# Designing a nanobody against a barstar domain-containing protein

The target is a barstar (barnase inhibitor) domain-containing protein from Pseudonocardiaceae.

Target sequence, which may be one domain of the protein: MSAADEQVKAAAEAAFARGAYPHLVNSRPTVDKASTLTAFAEALSFPDYFGHNLDALYDCLTDLSWLPPGEHVLIWPGSDALRKAEPKTYLAIRSVLSDAQRALGPSGRSAGSWRLTVVLPDA

Starting nanobody, numbered sequentially along its chain: DVQLVESGGGLVQAGGSLRVSCAASGRTDEISFMGWFRQAPGKEREFVAAIEGKYEIKYYADSVKGRFTISRDSAKNTVYLQMNSLKPEDTAVYYCAASEKSPLAGLRRAEGQDYWGQGTQVTVSS

Co-folded model of the target and the binder:
């Protein structure tokens, strides 16, 4: 098991142990914009109205209302594949993830708050 | 379609050990999570443990952590729950459960599971 695989396992187990909800982006290889957006939609069960573009990704990542309230931990083990295949797309998606995490970052809010944590093993 | 068959339940004295098994058949290539729930009389099904197939990520309820170990034999499509240091409050029907996709935040919830076995009784006497 690689160091990256151990990081995925540790992140998911730690999230579960603290009562958070781990989500792995692992339904398919993330090798272009379309496959990556689909993998994110599947990992977080985006609603049918998801528009499959970066603005729609940001909107869904900062909403999360179809999921239970609490901390959602999004783990993307295959991010390096996108970085190698489409580096500009990778940076754009990284920016959306960073912005969404800041928008839903830890606020210390009570129950009923949605929070997003993004984990990029060996990013 | 996926079918789950549990085995290995029984009667055991407190402090003892028991291993239950869940064999999966059918379209098992679509299963992302397998695990165990249990239901004591008059209670709702509660999460016990689960294993994620690709990374072998293991999840445990706080009440069983350190005493129970979940494992998988992928060659046989079988998941095991090794139960050590059993207590009378572990007495329940143990159900195997599986999910096709990451069940979102529903991994701990019975409603998040796509497939269920028929259950196997575990009884821990004092």
């Amino acid at each position: 098991m690689s160091a990256a695989d151990e990081q995925v396992k540790a992140a998911a187990e730690a999230a579960f142990a603290r009562g958070a909800y781990p989500h792995l982006v692992n339904s398919r290889p993330t090798v272009d914009k379309a496959s990556t957006l689909t993998a994110f939609a599947e990992a977080l069960s985006f609603p049918d109205y998801f528009g499959h573009n970066l603005d729609a990704l940001y909107d869904c990542l900062t909403d999360l209302s179809w999921l239970p309230p609490g901390e959602h931990v999004l783990i993307w083990p295959g991010s390096d594949a996108l970085r190698k295949a489409e580096p500009k797309t990778y940076l754009a998606i990284r920016s959306v993830l960073s912005d969404a995490q800041r928008a839903l970052g830890p606020s210390g809010r009570s129950a009923g708050s949605w929070r997003l944590t993004v984990v990029l093993p060996d990013a | 379609d996926v079918q789950l068959v549990e085995s290995g339940g029984g009667l055991v004295q407190a402090g003892g050990s028991l291993r239950v098994s869940c064999a999966a058949s059918g379209r098992t290539d679509e299963i992302s999570f397998m695990g165990w729930f249990r239901q004591a009389p008059g209670k709702e099904r509660e999460f016990v443990a689960a294993i994620e197939g690709k990374y072998e990520i293991k999840y445990y309820a706080d009440s069983v952590k350190g005493r129970f170990t979940i494992s998988r034999d992928s060659a046989k499509n079988t998941v095991y729950l090794q139960m050590n240091s059993l207590k009378p409050e572990d007495t329940a029907v143990y159900y195997c459960a599986a999910s096709e996709k990451s069940p979102l935040a529903g991994l701990r919830r019975a409603e998040g599971q796509d497939y269920w076995g028929q259950g196997t009784q575990v009884t821990v006497s004092s």

All structures and changes in binding described here are predictions, not measurements.

Round 1. The substitutions Y59R/L107A, in the binder's CDR2 and CDR3 loops respectively, are predicted to be tolerated. Tyr59 lies against target Ala12, Phe16 and Pro22, whereas arginine keeps only Phe16, and shortening Leu107 removes its own contact with that ring. The binder shifts: its Phe47 leaves Phe16, Ile57 trades target Glu13 and Leu24 for Phe16, and Leu104 reaches Pro22. The new contacts may offset the losses. The starting design remains the running best.

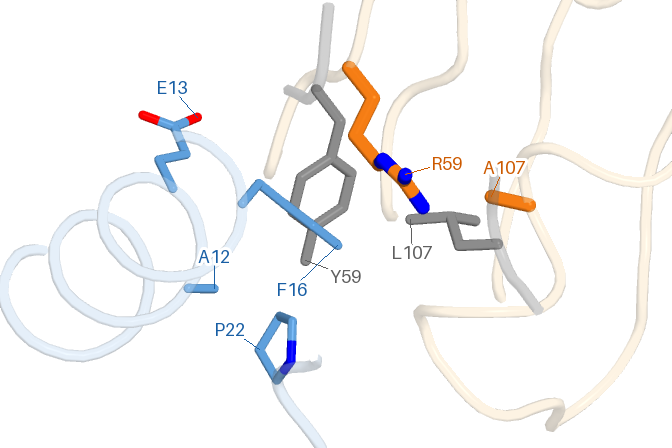
Y59R/L107A near target Ala12, Glu13, Phe16 and Pro22, with old side chains in gray, new ones in orange and target residues in blue. The close-ups each come from a single predicted structure, whose polar contacts are dashed; the text follows the consensus of the predictions, so the two can differ.

Round 2. E56D, in CDR2, leaves the ranking about where it was. Glu56 only grazes target Lys9, and aspartate, which carries the same charge on a shorter side chain, grazes Met1 and Lys9. Binder Tyr59 meanwhile loses contact with target Pro22. Neither acid pairs firmly with the lysine here, and the substitution is not kept.

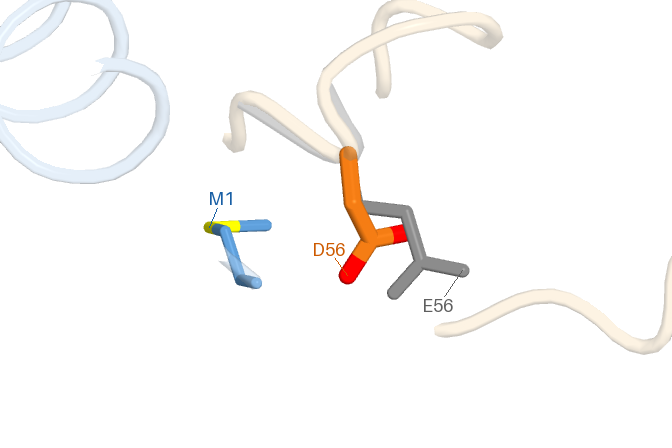
E56D, shown with target Met1.

Round 3. With A105Y in CDR3, the modelled interaction is essentially unchanged. Ala105 rests against target Tyr21 and Pro68, while the much larger tyrosine merely brushes Tyr21. The added ring appears to find no surface to cover, and the running best retains alanine.

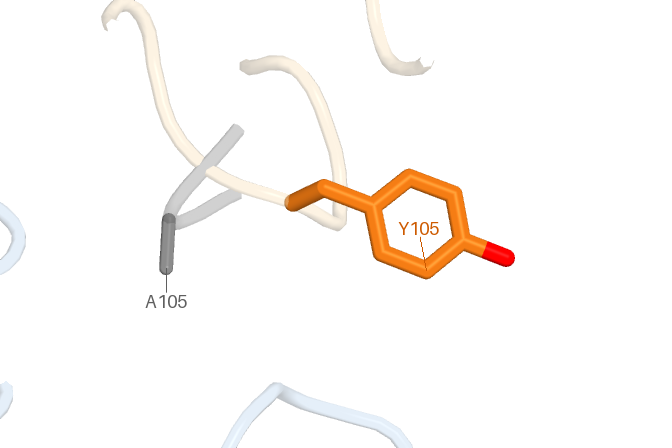
A105Y, with the old binder laid onto the new pose and no target residue near enough to be drawn.

Round 4. The predicted effect of K58T, in CDR2, is neutral. Lys58 hardly reaches target Glu13, whereas threonine hydrogen-bonds to it through both backbone and side chain. Binder Glu56 also gains a backbone hydrogen bond to target Lys9, and binder Leu104 replaces Tyr59 against target Pro22. Polar groups must give up water to bond with each other, which may explain why the new bonds bring no net benefit. Lys58 stays.

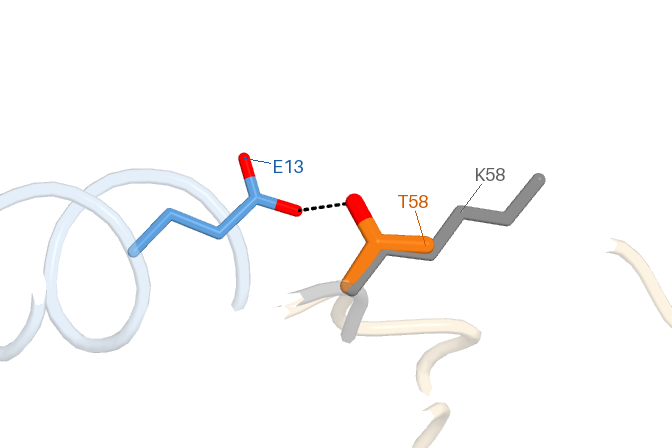
K58T beside target Glu13.

Round 5. Y55G, in CDR2, ranks worse than the running best. Tyr55 sits against target Asp5, Val8, Leu24 and Pro77, a largely nonpolar patch suited to an aromatic ring. With glycine, the binder can no longer be placed reliably on the target. Lost packing is a likely cause, perhaps compounded by a more flexible loop, and the substitution is discarded.

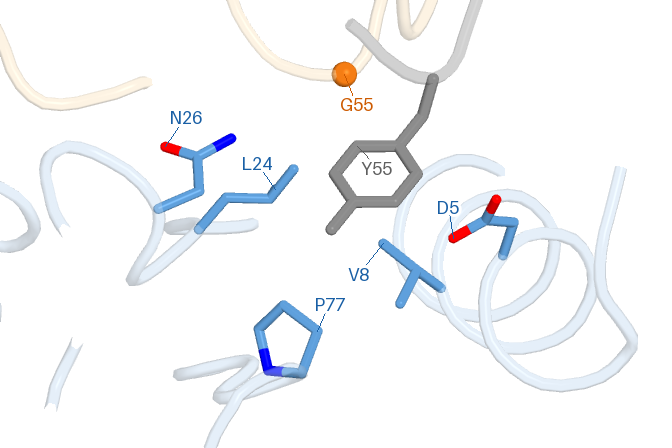
Y55G among target Asp5, Val8, Leu24, Asn26 and Pro77.

Round 6. L104H, in CDR3, is predicted to be advantageous. Leu104 rests on target Ser45, while histidine makes glancing contact with Ser45, Trp66, Leu67 and Pro68. A polar ring may suit this partly polar loop surface better than an aliphatic chain, although such light contacts do not establish the reason. The L104H design becomes the running best.

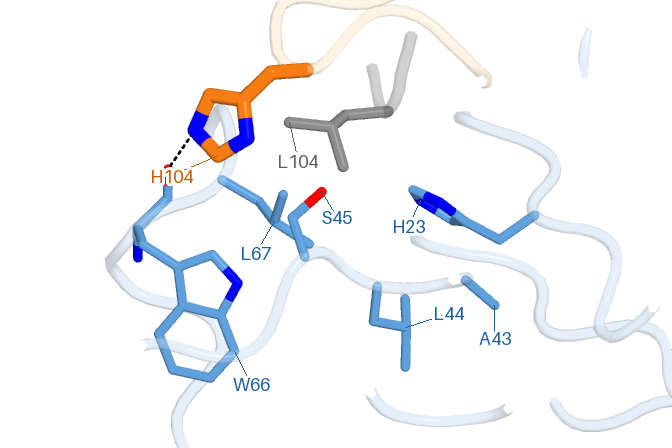
L104H with target His23, Ala43, Leu44, Ser45, Trp66 and Leu67.

Round 7. With A105K/G106V in CDR3, the modelled interaction gets weaker. In the running best, Ala105 skims target Tyr21 and Pro68, and Gly106 skims Tyr21. Neither replacement holds a lasting contact. The new charge, or the restriction valine places on the backbone, could disturb the loop, but their effects cannot be separated. Both substitutions are dropped.

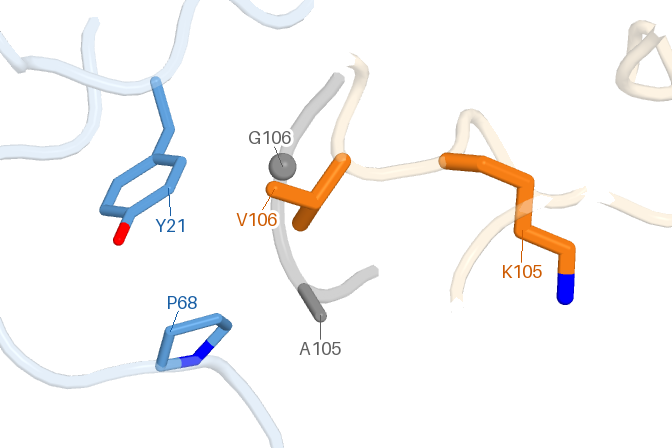
A105K/G106V near target Tyr21 and Pro68, with the old binder laid onto the new pose.

Round 8. K54R/E56D, both in CDR2, ranks better. Binder position 54 exchanges a faint contact with target Asn26 for a faint one with Asp5. The clearer change is at position 56, where glutamate only grazes target Lys9 but aspartate forms a salt bridge and a backbone hydrogen bond with it. This charge pairing plausibly helps, yet E56D alone is neutral on the starting design in round 2, so neither substitution can take sole credit. Both join L104H in the running best.

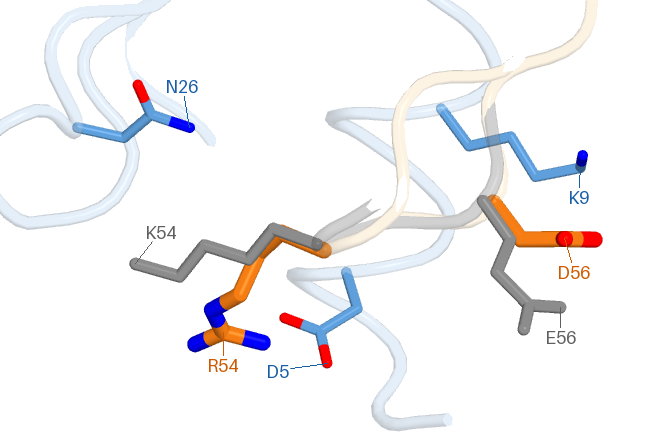
K54R/E56D with target Asp5, Lys9 and Asn26.

Round 9. Y59R, made alone in CDR2, is predicted to be severely damaging. Arginine keeps target Phe16 but gives up the tyrosine's packing against Ala12 and Pro22. Binder Phe47 and Leu107 also come away from Phe16, while Ile57 moves onto it from target Glu13. A flexible, charged chain seems a poor replacement for a ring on this nonpolar surface. Its tolerance in round 1, alongside L107A and in a shifted pose, suggests that the cost depends on the rest of the binder. Tyr59 is retained.

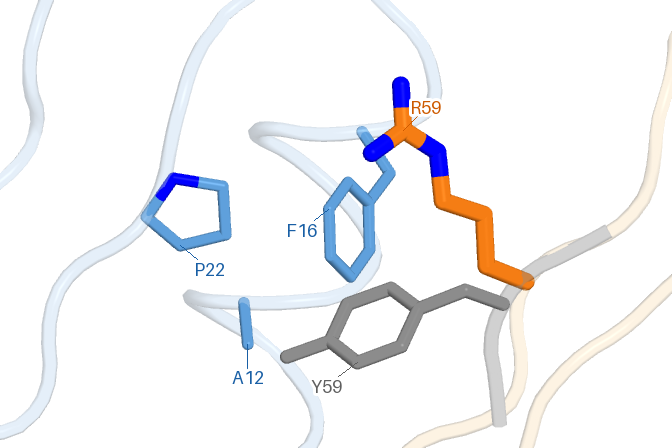
Y59R facing target Ala12, Phe16 and Pro22.

Round 10. Y55K, in CDR2, has a strongly negative predicted effect. The tyrosine's packing against target Asp5, Val8, Leu24 and Pro77 gives way to a complex with no dependable arrangement. Lysine could in principle pair with Asp5, but this patch appears to need a broad ring more than a complementary charge. The running best is unchanged.

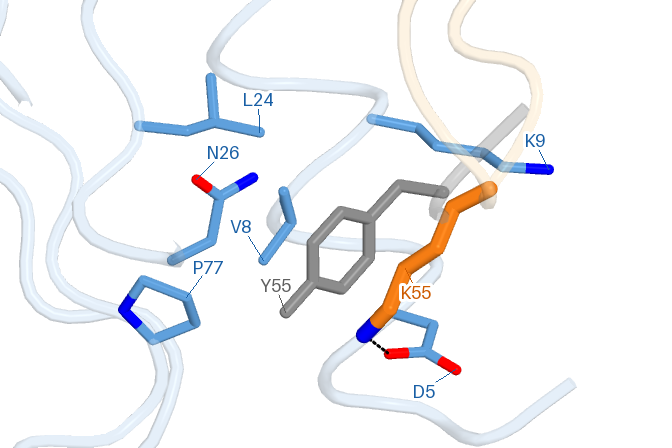
Y55K with target Asp5, Val8, Lys9, Leu24, Asn26 and Pro77.

Round 11. Y55H/S102G, spanning CDR2 and CDR3, ranks far worse. Histidine keeps target Val8 and Leu24 and adds Asn26, but loses Asp5 and Pro77. Glycine gives up the light contact of Ser102 with target His23. Binder Arg54 gains packing and a hydrogen bond at target Asn26, and binder Ala105 settles against target Pro68, without rescuing the design. The smaller ring, a looser CDR3 or both may be responsible, and neither substitution is kept.

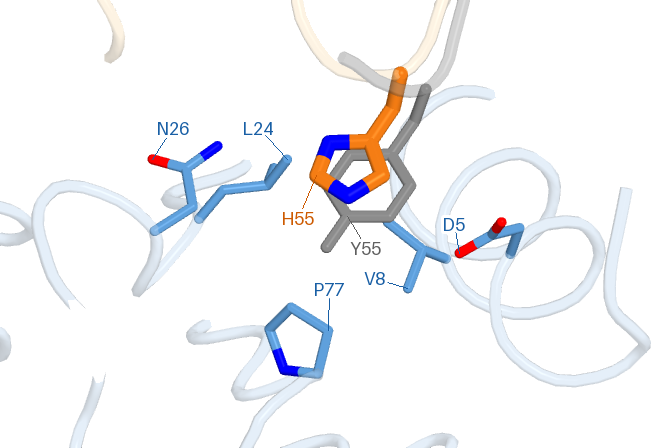
Y55H among target Asp5, Val8, Leu24, Asn26 and Pro77.

Round 12. H104D, in CDR3, makes the modelled interaction weaker. His104 has no persistent target contact in the current running best, and aspartate only brushes target Pro22, His23 and Ser45, while binder Ala105 gains packing against target Pro68. These contacts do not explain the decline. One possibility is the cost of bringing a negative charge near the surface without a firm partner. His104 stays.

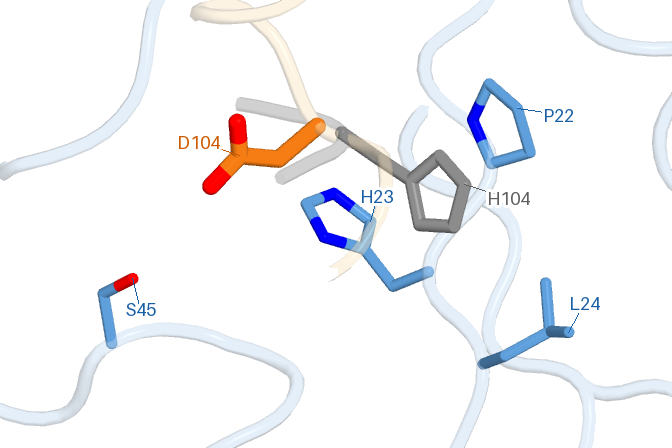
H104D near target Pro22, His23, Leu24 and Ser45.

Round 13. The predicted effect of S102G/A105Q, both in CDR3, is negative. Ser102 lightly touches target His23 and Ala105 lightly touches Pro68, and neither contact persists after substitution. Since so little direct contact is lost, a change in loop shape or mobility may matter more. Size alone at position 105 is an unlikely explanation, because tyrosine is tolerated there in round 3. The pair is set aside.

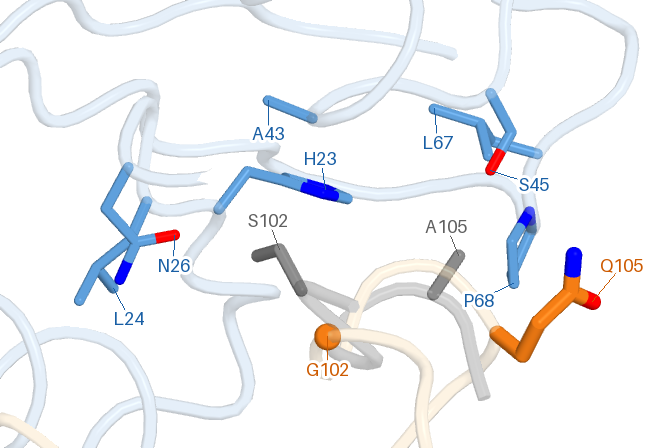
S102G/A105Q with target His23, Leu24, Asn26, Ala43, Ser45, Leu67 and Pro68.

Round 14. D56S/Y59N, in CDR2, is predicted to be damaging. Serine preserves the backbone hydrogen bond to target Lys9 but cannot form the salt bridge, and asparagine keeps target Phe16 while losing Ala12 and Pro22. Binder Phe47 leaves Phe16, and binder Arg108 loses its hydrogen bond to that residue's backbone. Binder Ile57 swaps target Glu13 for Phe16, and Ala105 gains target Tyr21 and Pro68. Either the lost charge pair or the lost ring could account for the result, and neither substitution is carried forward.

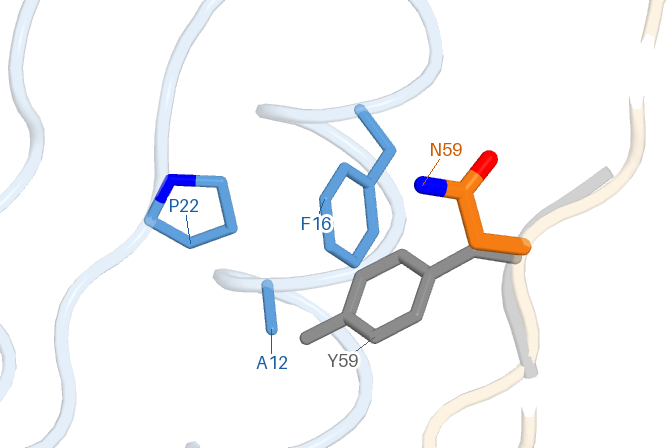
Y59N beside target Ala12, Phe16 and Pro22.

Round 15. With I57W/Y59I in CDR2, the modelled interaction gets much weaker. Ile57 fits among target Lys9, Ala12, Glu13 and Leu24, next to the patch that Tyr59 covers at Ala12, Phe16 and Pro22. The variant has no well-defined position on the target, so its contacts cannot be read. Tryptophan may be too bulky against the target helix, and isoleucine may cover too little of the tyrosine's patch. The running best stands.

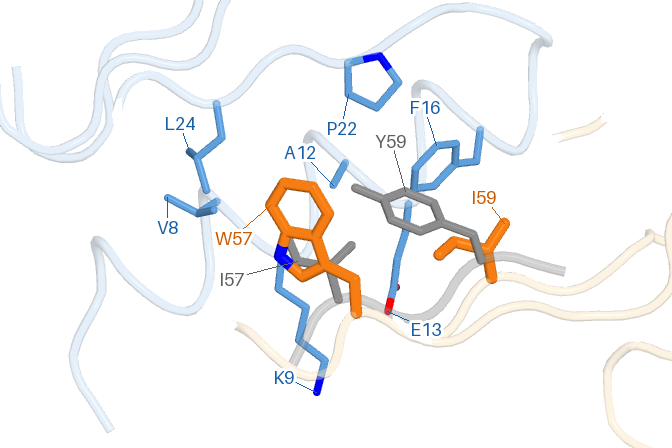
I57W/Y59I with target Val8, Lys9, Ala12, Glu13, Phe16, Pro22 and Leu24.

Round 16. Y55W, in CDR2, ranks worse. Tryptophan preserves the packing against target Asp5, Val8, Leu24 and Pro77, extends it to Asn26 and adds a hydrogen bond to Asp5. The contacts therefore do not account for the outcome, although the larger ring may fit with some strain. More contact need not mean a better design, and Tyr55 is retained.

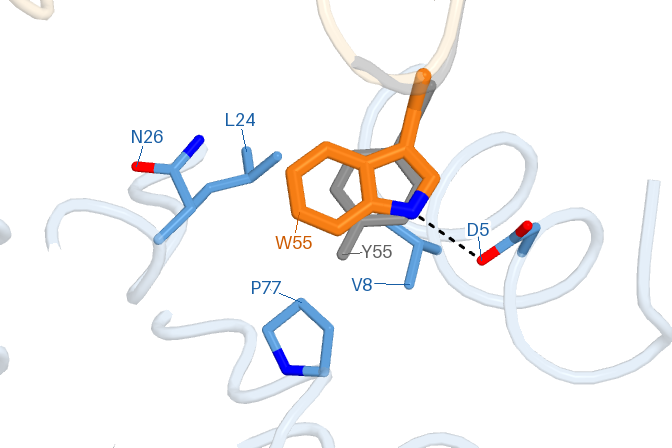
Y55W among target Asp5, Val8, Leu24, Asn26 and Pro77.

Round 17. K58R, in CDR2, has a positive predicted effect. Lysine and arginine both make a backbone hydrogen bond to target Glu13 in this background, and arginine also brings its positive charge close to target Lys9, which is normally unfavorable. Arginine spreads its charge more widely than lysine does, but the contacts offer no clear reason for the gain. K58R enters the running best.

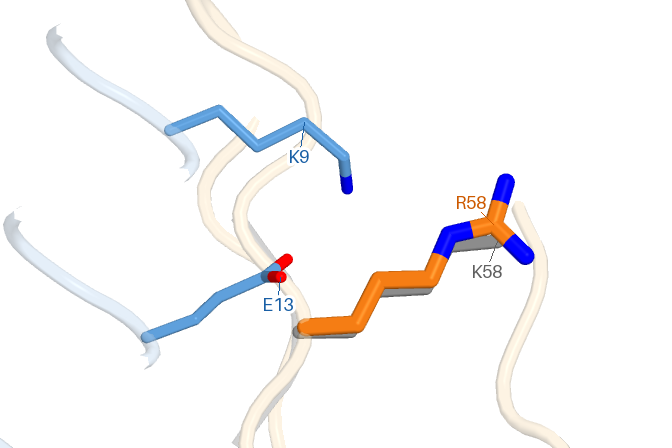
K58R with target Lys9 and Glu13.

Round 18. I57Y/Y59R, in CDR2, is predicted to be highly damaging. In the running best, Ile57 and Tyr59 together cover the target helix from Lys9 to Phe16, along with Pro22 and Leu24 on the neighboring strand. Replacing them leaves the binder's placement uncertain. Y59R is already very costly alone in round 9, so the share due to I57Y is unknown. Both substitutions are rejected.

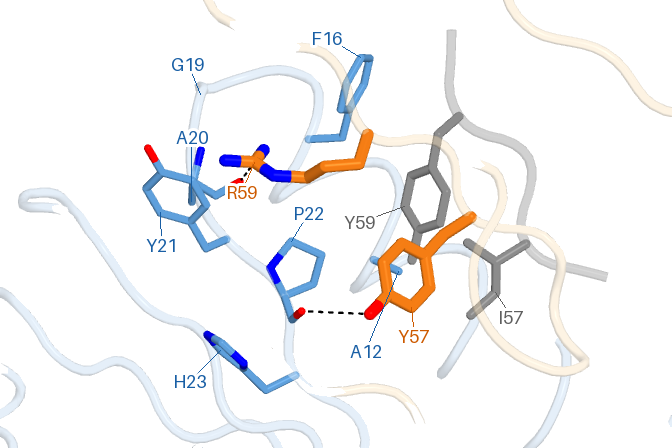
I57Y/Y59R near target Ala12, Phe16, Gly19, Ala20, Tyr21, Pro22 and His23.

The best design overall carries K54R/E56D/K58R/L104H. It ranks far better than the starting nanobody, and its interface is predicted with confidence.

Final sequence: DVQLVESGGGLVQAGGSLRVSCAASGRTDEISFMGWFRQAPGKEREFVAAIEGRYDIRYYADSVKGRFTISRDSAKNTVYLQMNSLKPEDTAVYYCAASEKSPHAGLRRAEGQDYWGQGTQVTVSS

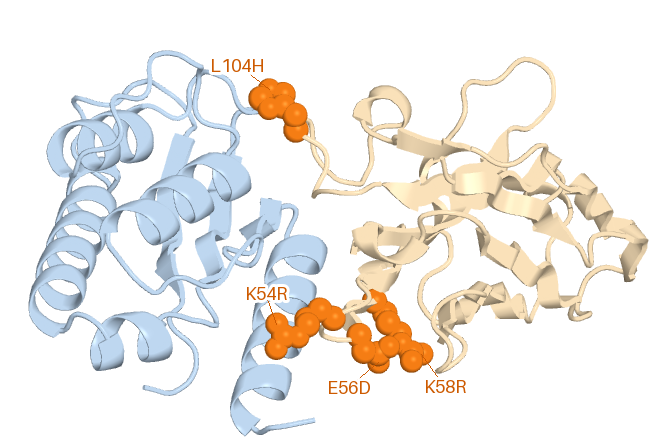
The whole final complex, with the target in pale blue, the binder in pale orange and the side chains changed by K54R/E56D/K58R/L104H as orange spheres.

The predictions favor a binder whose CDR2 lays closely fitted nonpolar side chains across the target's helix and adjacent strand. Binder position 55 calls for tyrosine against target Asp5, Val8, Leu24 and Pro77, where glycine, lysine and even tryptophan rank worse. Position 59 favors tyrosine over target Ala12, Phe16 and Pro22. Between them, Ile57 supplies compact aliphatic packing, although its aromatic replacements are tested only alongside changes at position 59. Binder Phe47 from the framework and Leu107 and Arg108 from CDR3 gather around target Phe16, with Arg108 also hydrogen-bonding to its backbone.

Around this core, the predictions favor substitutions that preserve charge: aspartate at binder position 56 to pair with target Lys9, accompanied by Arg54, and arginine at position 58. In CDR3 they favor histidine at position 104. Its contacts vary between models, but in the final complex it lies against target Ser45 and Trp66 and hydrogen-bonds to the Trp66 backbone.

The same predictions argue against replacing binder Tyr55, exchanging Tyr59 for a nonaromatic residue, especially with a bulky ring at position 57, and placing aspartate at position 104. Paired substitutions among the binder's small CDR3 residues Ser102, Ala105 and Gly106 are also disfavored, even though these residues make little contact with the target.